The target is a bacterial glycosyltransferase family 1 protein, or possibly one domain of it.

Target sequence: MKETIRSCAPAFNTRRMVKEYTTRYYVPAIQQDARMEQNHYQQARELAAWENKVRRAWPGLGLYVAGRRDGHFELGAELDIRAWVRDDSLHPEDIHVDLVYGQADSAADSQVIPQHTLPMTYTKREQDGAYRYDIHLELAESGTLAYGVRVLPEHPDLTNVYNLGLVRWA

Starting minibinder sequence: DEVHRFSTMYKNGSVSLTLYEDKNGIARLRVTTIDKNGKQKTETFEKPPGFDPSQMESYAKKYEQ

Computed backbone of the complex, before any changes:
Amino acid sequence: MKETIRSCAPAFNTRRMVKEYTTRYYVPAIQQDARMEQNHYQQARELAAWENKVRRAWPGLGLYVAGRRDGHFELGAELDIRAWVRDDSLHPEDIHVDLVYGQADSAADSQVIPQHTLPMTYTKREQDGAYRYDIHLELAESGTLAYGVRVLPEHPDLTNVYNLGLVRWA
Amino acid sequence: DEVHRFSTMYKNGSVSLTLYEDKNGIARLRVTTIDKNGKQKTETFEKPPGFDPSQMESYAKKYEQ
Repeated sequence: MKETIRSCAPAFNTRRMVKEYTTRYYVPAIQQDARMEQNHYQQARELAAWENKVRRAWPGLGLYVAGRRDGHFELGAELDIRAWVRDDSLHPEDIHVDLVYGQADSAADSQVIPQHTLPMTYTKREQDGAYRYDIHLELAESGTLAYGVRVLPEHPDLTNVYNLGLVRWA
Repeated sequence: DEVHRFSTMYKNGSVSLTLYEDKNGIARLRVTTIDKNGKQKTETFEKPPGFDPSQMESYAKKYEQ
């Protein structure tokens, strides 16, 4: 729960809001949060160490993608996309791989906001050490589609992976 | 007809390659770089003779900064 002492104090300067927060978040809750805060500190240190590992390794990450060309797809068309991730230090548990696609003819020329994000599945480690990811899907709509594949960091304790600012597209 | 893509980052920027066949049936290699300041440059070449997807990573190293 992110309703910690820090998140409540700056936003509530009116007499009415202060009264409600004092009643709800008084001293007993603060003392209970002290024990949770100690666990969060240890968890944050471990996450920061992992983040440093990922940031150091990210520049060397290679992403290959092979699949059907973007363009016009009829309803029921199949999309088979394969991706390979190569990195000296990172492993499948440190990353996730998404297929991102959307219609190119929806609102703008070929520049559209991606409409669908689907995880690709880690399937095997190749003999040269690359991690292979696959996705197969049958399209539920027709149109002109554009797609890309991205790699993002992944950690069990990470609540918002986008805050790291690390992504690799292909 | 498949598209092959490779992307990586070097110390001072990123490089992306796309190997595809254009609408006239000509095999193309498109190279996009983004430097450390975020400036993007895209060049499209006719596919080099004998080039295939297995060479994309080694070819991308020509753009390492």

All structures here are computed rather than measured, as is every judgment of whether an edit strengthens, weakens or preserves binding.

## Trial 1: D1W and F6V

Both edits fall in the binder's first strand, where Asp1 forms a salt bridge with the target's Arg69 and Phe6 lies against the target's Gly62, Leu63 and Tyr64. The pair is strongly disfavored by the calculation, and the starting design remains the running best. The variant cannot be placed reliably on the target. Losing the charge pair or the broad aromatic ring could be responsible, but this trial cannot separate them.

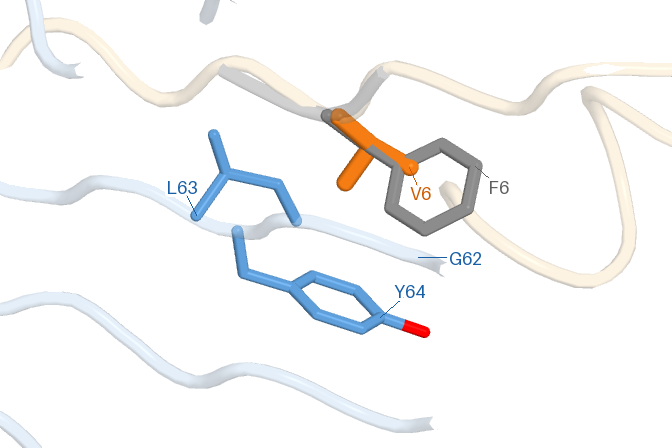
F6V beside the target's Gly62, Leu63 and Tyr64, with the old side chain in gray, the new one in orange and target residues in blue. The close-ups each come from a single predicted structure, whose polar contacts are dashed; the discussion ignores those that don't recur across predictions.

## Trial 2: T8Q

Further along that strand, the binder's Thr8 hydrogen-bonds to the backbone of the target's Leu61. With glutamine here, predicted affinity falls, and the edit is dropped. The modelled placement is too uncertain to read contacts from. Glutamine is longer and more flexible, so it may be a poor substitute for a short side chain working close to the backbone.

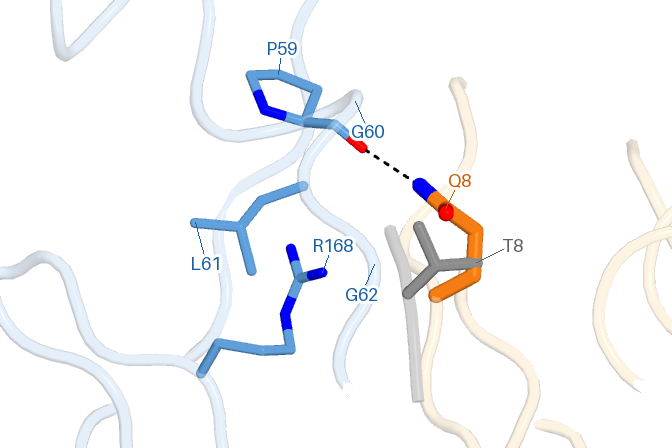
T8Q with target residues Pro59 through Gly62 and Arg168.

## Trial 3: M9D

Met9, at the end of the binder's first strand, rests against the target's Pro59 and Arg168. The aspartate variant is predicted to bind more tightly and becomes the running best. Asp9 still packs against Pro59, adds a backbone hydrogen bond with it, and forms a salt bridge with Arg168. The binder's Ser7 also picks up a hydrogen bond to that arginine. The likely gain is that a positive group, previously met by a nonpolar side chain, now has a complementary charge.

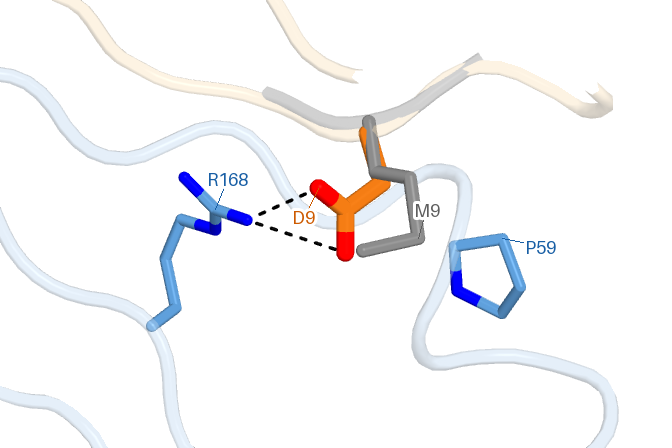
M9D with the target's Pro59 and Arg168.

## Trial 4: D9N and E43Y

The binder's Asp9 holds the target's Pro59 and Arg168, while Glu43, in its fourth strand, has no lasting contact with the target. Predicted affinity decreases sharply, so neither edit is kept. Asn9 preserves the Pro59 contacts but offers Arg168 a hydrogen bond in place of the salt bridge. Tyr43 stays clear of the target, and the binder's Pro53 settles against the target's Tyr64. The lost charge is a plausible cause, though an effect of Tyr43 on the binder itself cannot be excluded.

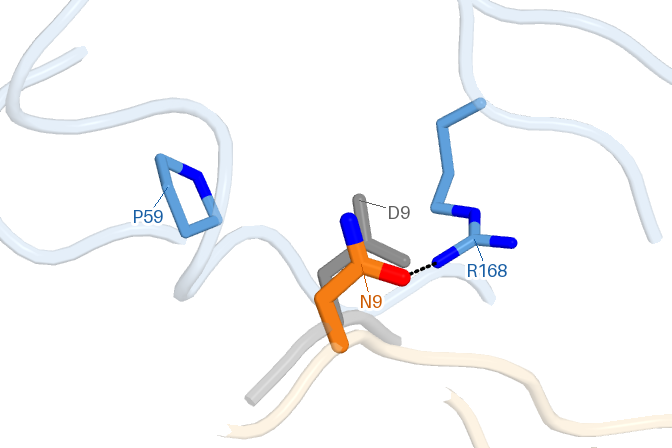
D9N with the target's Pro59 and Arg168.

## Trial 5: E57K

Glu57, in the binder's helix, forms a salt bridge with the target's Arg86, and its backbone hydrogen-bonds to the target's Tyr64. The charge reversal underperforms in silico and is set aside. Lys57 puts a positive charge close to Arg86, probably turning attraction into repulsion. The binder's Pro53 again meets Tyr64, which is evidently not enough to compensate.

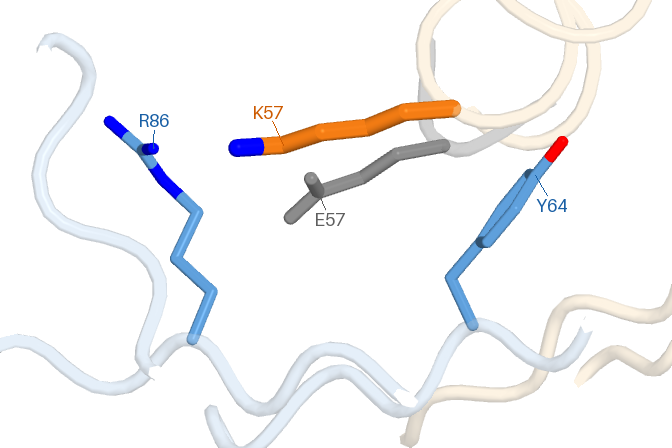
E57K with the target's Tyr64 and Arg86.

## Trial 6: R28Y

Arg28 sits in the binder's third strand and does not consistently touch the target. Replacing it with tyrosine leaves predicted affinity about where it was, and the running best stands. The binder shifts on the target, but Tyr28 finds no stable partner either. A position outside the interface seems able to absorb a considerable change in chemistry.

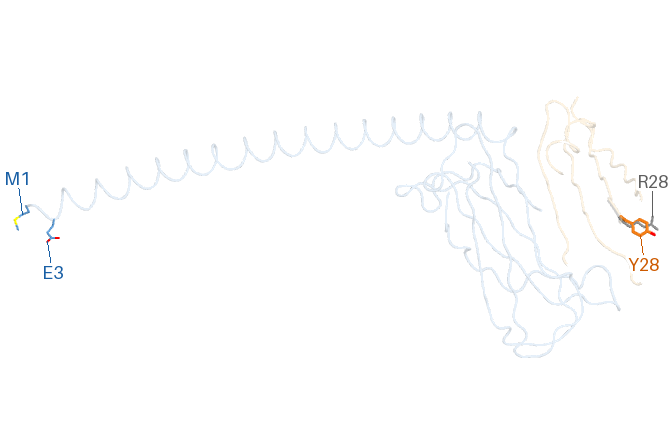
R28Y with the target's Met1 and Glu3.

## Trial 7: T8S

This edit removes just a methyl group from the binder's Thr8, the residue that hydrogen-bonds to the target's Leu61 backbone. The variant is predicted to bind far more weakly and is discarded. Ser8 keeps that bond, yet the neighboring Asp9 loses its backbone hydrogen bond with the target's Pro59. So the hydroxyl is not the whole story. Threonine's branch at the beta carbon favors an extended strand and may hold this end in position, something neither serine nor glutamine would do as well.

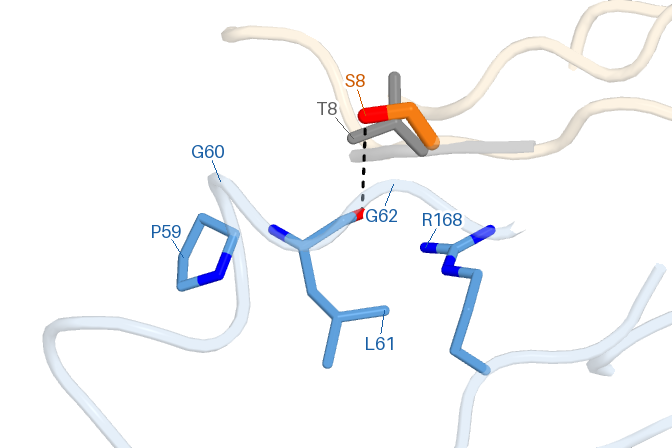
T8S with target residues Pro59 through Gly62 and Arg168.

## Trial 8: F6I

The binder's Phe6, which covers the target's Gly62, Leu63 and Tyr64, is exchanged for isoleucine. Predicted affinity falls steeply, and phenylalanine stays. No trustworthy arrangement of the complex emerges. Isoleucine is hydrophobic and well suited to strands, so the inference is that shape matters here. Glycine leaves the target's backbone exposed, and a flat ring can lie across it in a way a branched aliphatic group cannot.

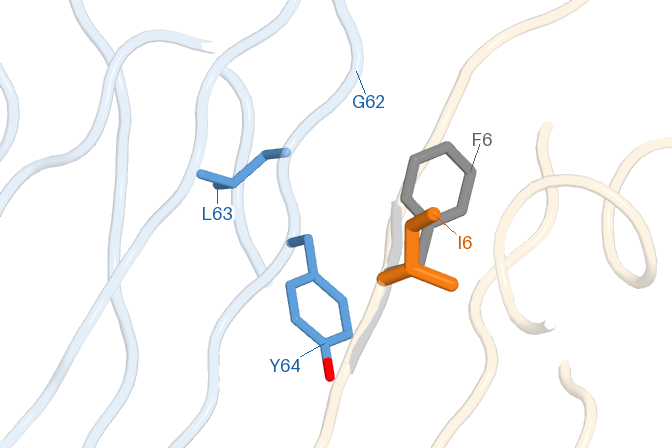
F6I with the target's Gly62, Leu63 and Tyr64.

## Trial 9: S7L

The binder's Ser7 pairs backbone to backbone with the target's Leu63, hydrogen-bonds to Arg168 and the Trp169 backbone, and nestles against Ala170. Leucine in its place is heavily disfavored by the calculation and is not retained. The model finds no dependable way to dock this variant. Leucine has no hydroxyl for the side-chain hydrogen bonds, and it is probably too bulky for the space serine occupies.

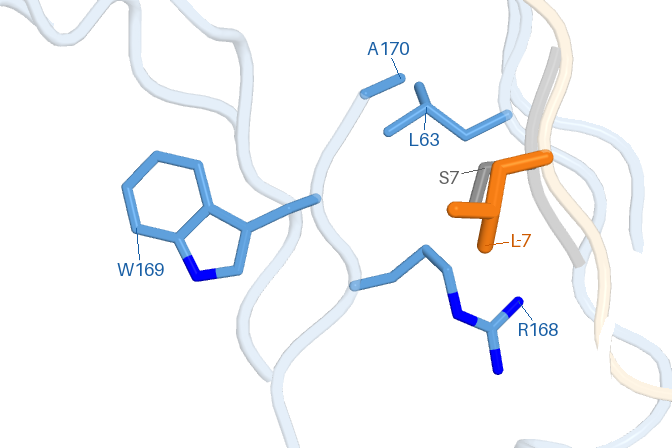
S7L with the target's Leu63, Arg168, Trp169 and Ala170.

## Trial 10: F6A

Here the binder's Phe6 is cut back to a methyl group, removing the ring that spans the target's Gly62 to Tyr64. The result underperforms badly in silico, leaving the running best unchanged. Once more the binder's position is unresolved. Alanine should introduce no clash, which suggests that the ring's own packing is needed, a reading that also fits the isoleucine and valine variants.

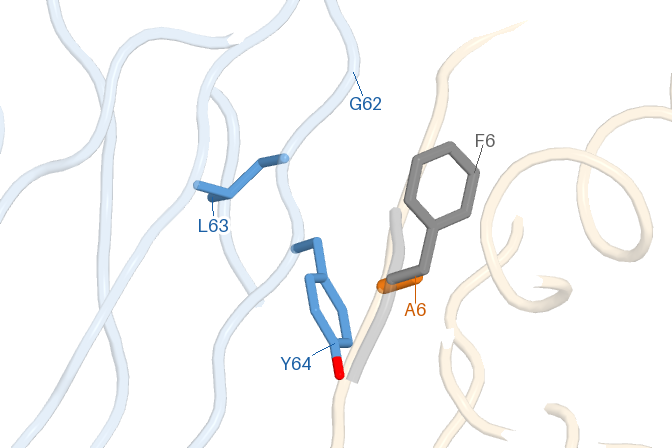
F6A with the target's Gly62, Leu63 and Tyr64.

## Trial 11: V3E

Near the start of the first strand, the binder's Val3 makes a backbone hydrogen bond with the target's Gly67 and leans on Arg69. With glutamate, predicted affinity rises, and V3E joins M9D in the running best.

Glu3 keeps both contacts. An acid beside Arg69 may be electrostatically helpful, although no salt bridge appears. Elsewhere, the binder's Arg5 now packs against the target's Tyr147, and its Pro53 against Tyr64. Asp9 leaves the target's Pro59 and makes its backbone bond with Gly60 instead. The benefit may therefore be spread along the interface.

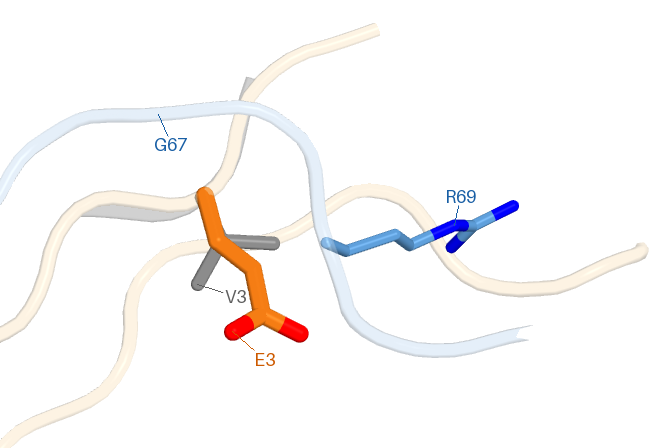
V3E with the target's Gly67 and Arg69.

## Trial 12: T42S

Thr42, in the binder's fourth strand, only grazes the target's Ile5. The calculation is essentially indifferent to serine here, and the edit is not carried forward. The binder's placement shifts, and Ser42 has no persistent target contact. The same methyl deletion that was costly at position 8 matters little at this one, presumably because it lies on the fringe of the interface.

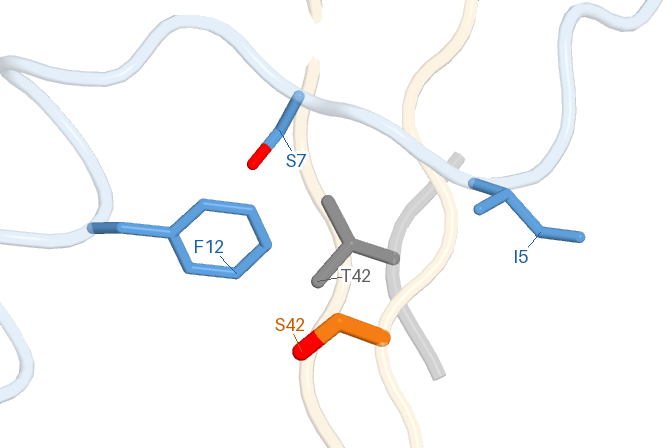
T42S with the target's Ile5, Ser7 and Phe12.

## Trial 13: D9S

In the running best, the binder's Asp9 has a backbone hydrogen bond with the target's Gly60 and a salt bridge with Arg168. On changing it to serine, predicted affinity decreases markedly, so aspartate is retained. The variant has no well-defined position on the target. This single edit supports the suspicion raised by asparagine: being small and polar is apparently not enough without the negative charge.

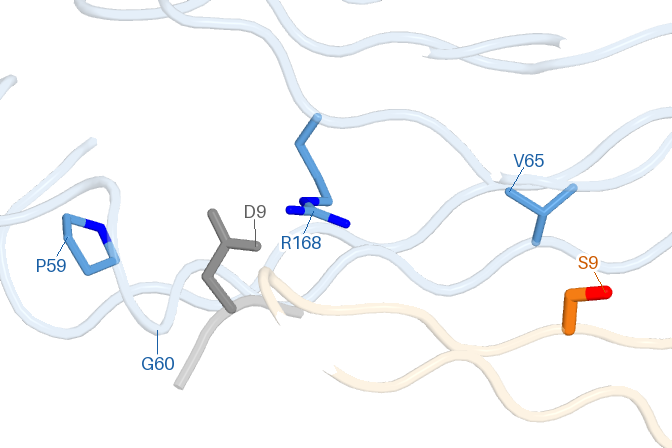
D9S with the target's Pro59, Gly60, Val65 and Arg168.

## Trial 14: T8D

The binder's Thr8 now hydrogen-bonds to the backbone at both Gly60 and Leu61 of the target. The aspartate variant is predicted to bind much more weakly and is rejected.

Asp8 gives up those bonds, packs against the target's Gly62 and forms a salt bridge with Arg168. The binder's Asp9 gains packing against Pro59 and Arg168, and its His4 against Ala66. However, Ser7 loses its bond to Arg168, and Asp9 its backbone bond with Gly60. The new salt bridge seems to come at the expense of a network that threonine supports better than any replacement tried.

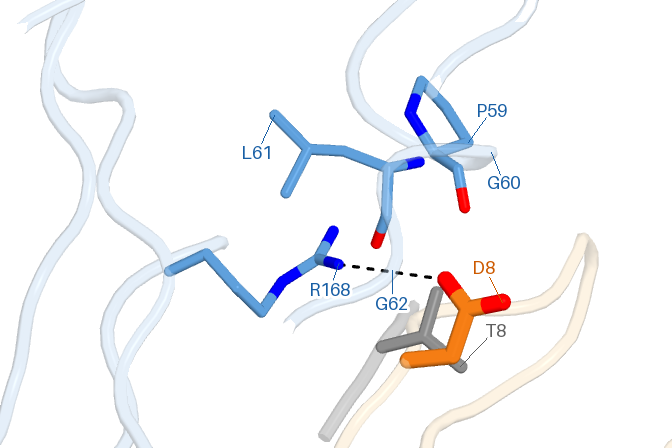
T8D with target residues Pro59 through Gly62 and Arg168.

## Trial 15: R5H and D9H

The binder's Arg5 pairs with the target's Val65 backbone, forms a salt bridge with Asp70, hydrogen-bonds to the Tyr147 backbone, and packs against Tyr147 and Ala170. Its Asp9 engages the target's Gly60 and Arg168. The double histidine variant underperforms by a wide margin in silico and is dropped.

The binder moves on the target. His5 keeps the backbone pairing and touches Val65 and Ala170, but reaches neither Asp70 nor Tyr147, while His9 merely rests on Pro59. Losing both salt bridges probably explains much of the decline, though the share of each edit is unknown.

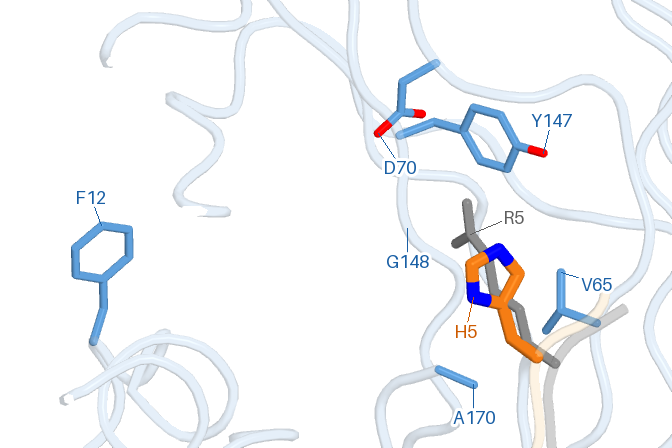
R5H with the target's Val65, Asp70, Tyr147 and Ala170.

## Trial 16: H4I and Y10L

The binder's His4 lies against the target's Tyr64, and Tyr10, in the loop after the first strand, has no regular target contact. Together the edits are favored by the calculation, and both enter the running best.

Ile4 only brushes the target's Val65 and Ala66, and Leu10 remains out of contact. The binder's Asp1 gains a backbone hydrogen bond with Arg69. Asp9 regains its packing on Pro59 but loses its bond with Gly60, and Pro53 leaves Tyr64. These exchanges do not clearly explain the result. Isoleucine may steady the strand, but neither edit can be credited alone.

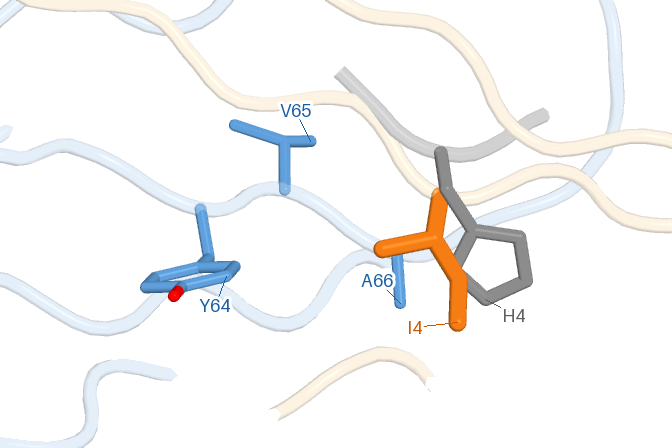
H4I with the target's Tyr64, Val65 and Ala66.

## Trial 17: R5L and M56V

The binder's Arg5 contacts the target's Val65, Asp70, Tyr147 and Ala170, while Met56, in the helix, packs against the target's Tyr64. Predicted affinity falls substantially, and the running best is unchanged. No convincing complex is obtained. Leucine, like histidine, cannot reproduce arginine's long reach and charge, while valine may be too short to meet Tyr64. Either loss could contribute.

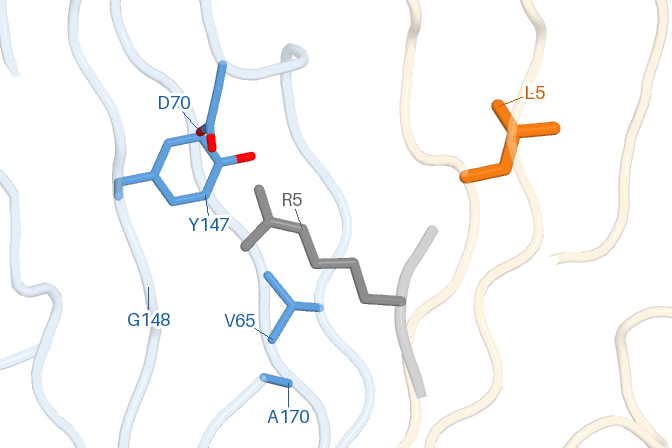
R5L with the target's Val65, Asp70, Tyr147 and Ala170.

## What the target asks of a binder

The best design overall comes from trial 16 and carries V3E, H4I, M9D and Y10L. It is predicted to bind far more tightly than the starting design, and its interface is modelled with confidence.

Final sequence: DEEIRFSTDLKNGSVSLTLYEDKNGIARLRVTTIDKNGKQKTETFEKPPGFDPSQMESYAKKYEQ

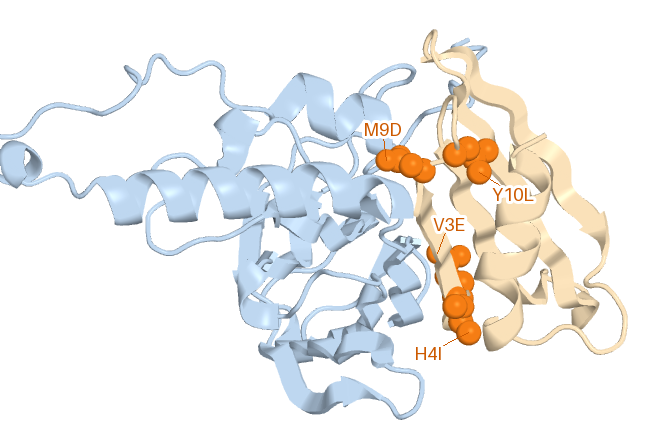
The final complex, with the target in pale blue, the binder in pale orange and the side chains that differ from the start as orange spheres.

The predictions favor a binder whose first strand pairs along the target's backbone from Leu63 to Arg69, with acidic side chains facing the surrounding arginines. On the binder, Asp9 meets Arg168, Glu57 meets Arg86 and Glu3 lies beside Arg69, each supported by single edits. Asp1 and Glu2 also form modelled salt bridges, with Arg69 and Arg82, although neither was tested alone.

In the middle of the strand, the predictions favor an aromatic ring at position 6 over the target's Gly62 to Tyr64, a small hydroxyl-bearing residue at 7, and threonine at 8. Arginine at 5, reaching the target's Asp70 and Tyr147, and methionine at 56, against Tyr64, look worth keeping, though they were changed only alongside other edits. Ile4 and Leu10 are favored as a pair, while positions 28 and 42 appear tolerant.

By the same predictions, the things to avoid are a smaller aliphatic residue at 6, nonpolar bulk at 7, a neutral residue at 9 and a positive charge at 57. Even an acid that reaches an arginine can be disfavored, as at position 8, where it disrupts the hydrogen bonds around it.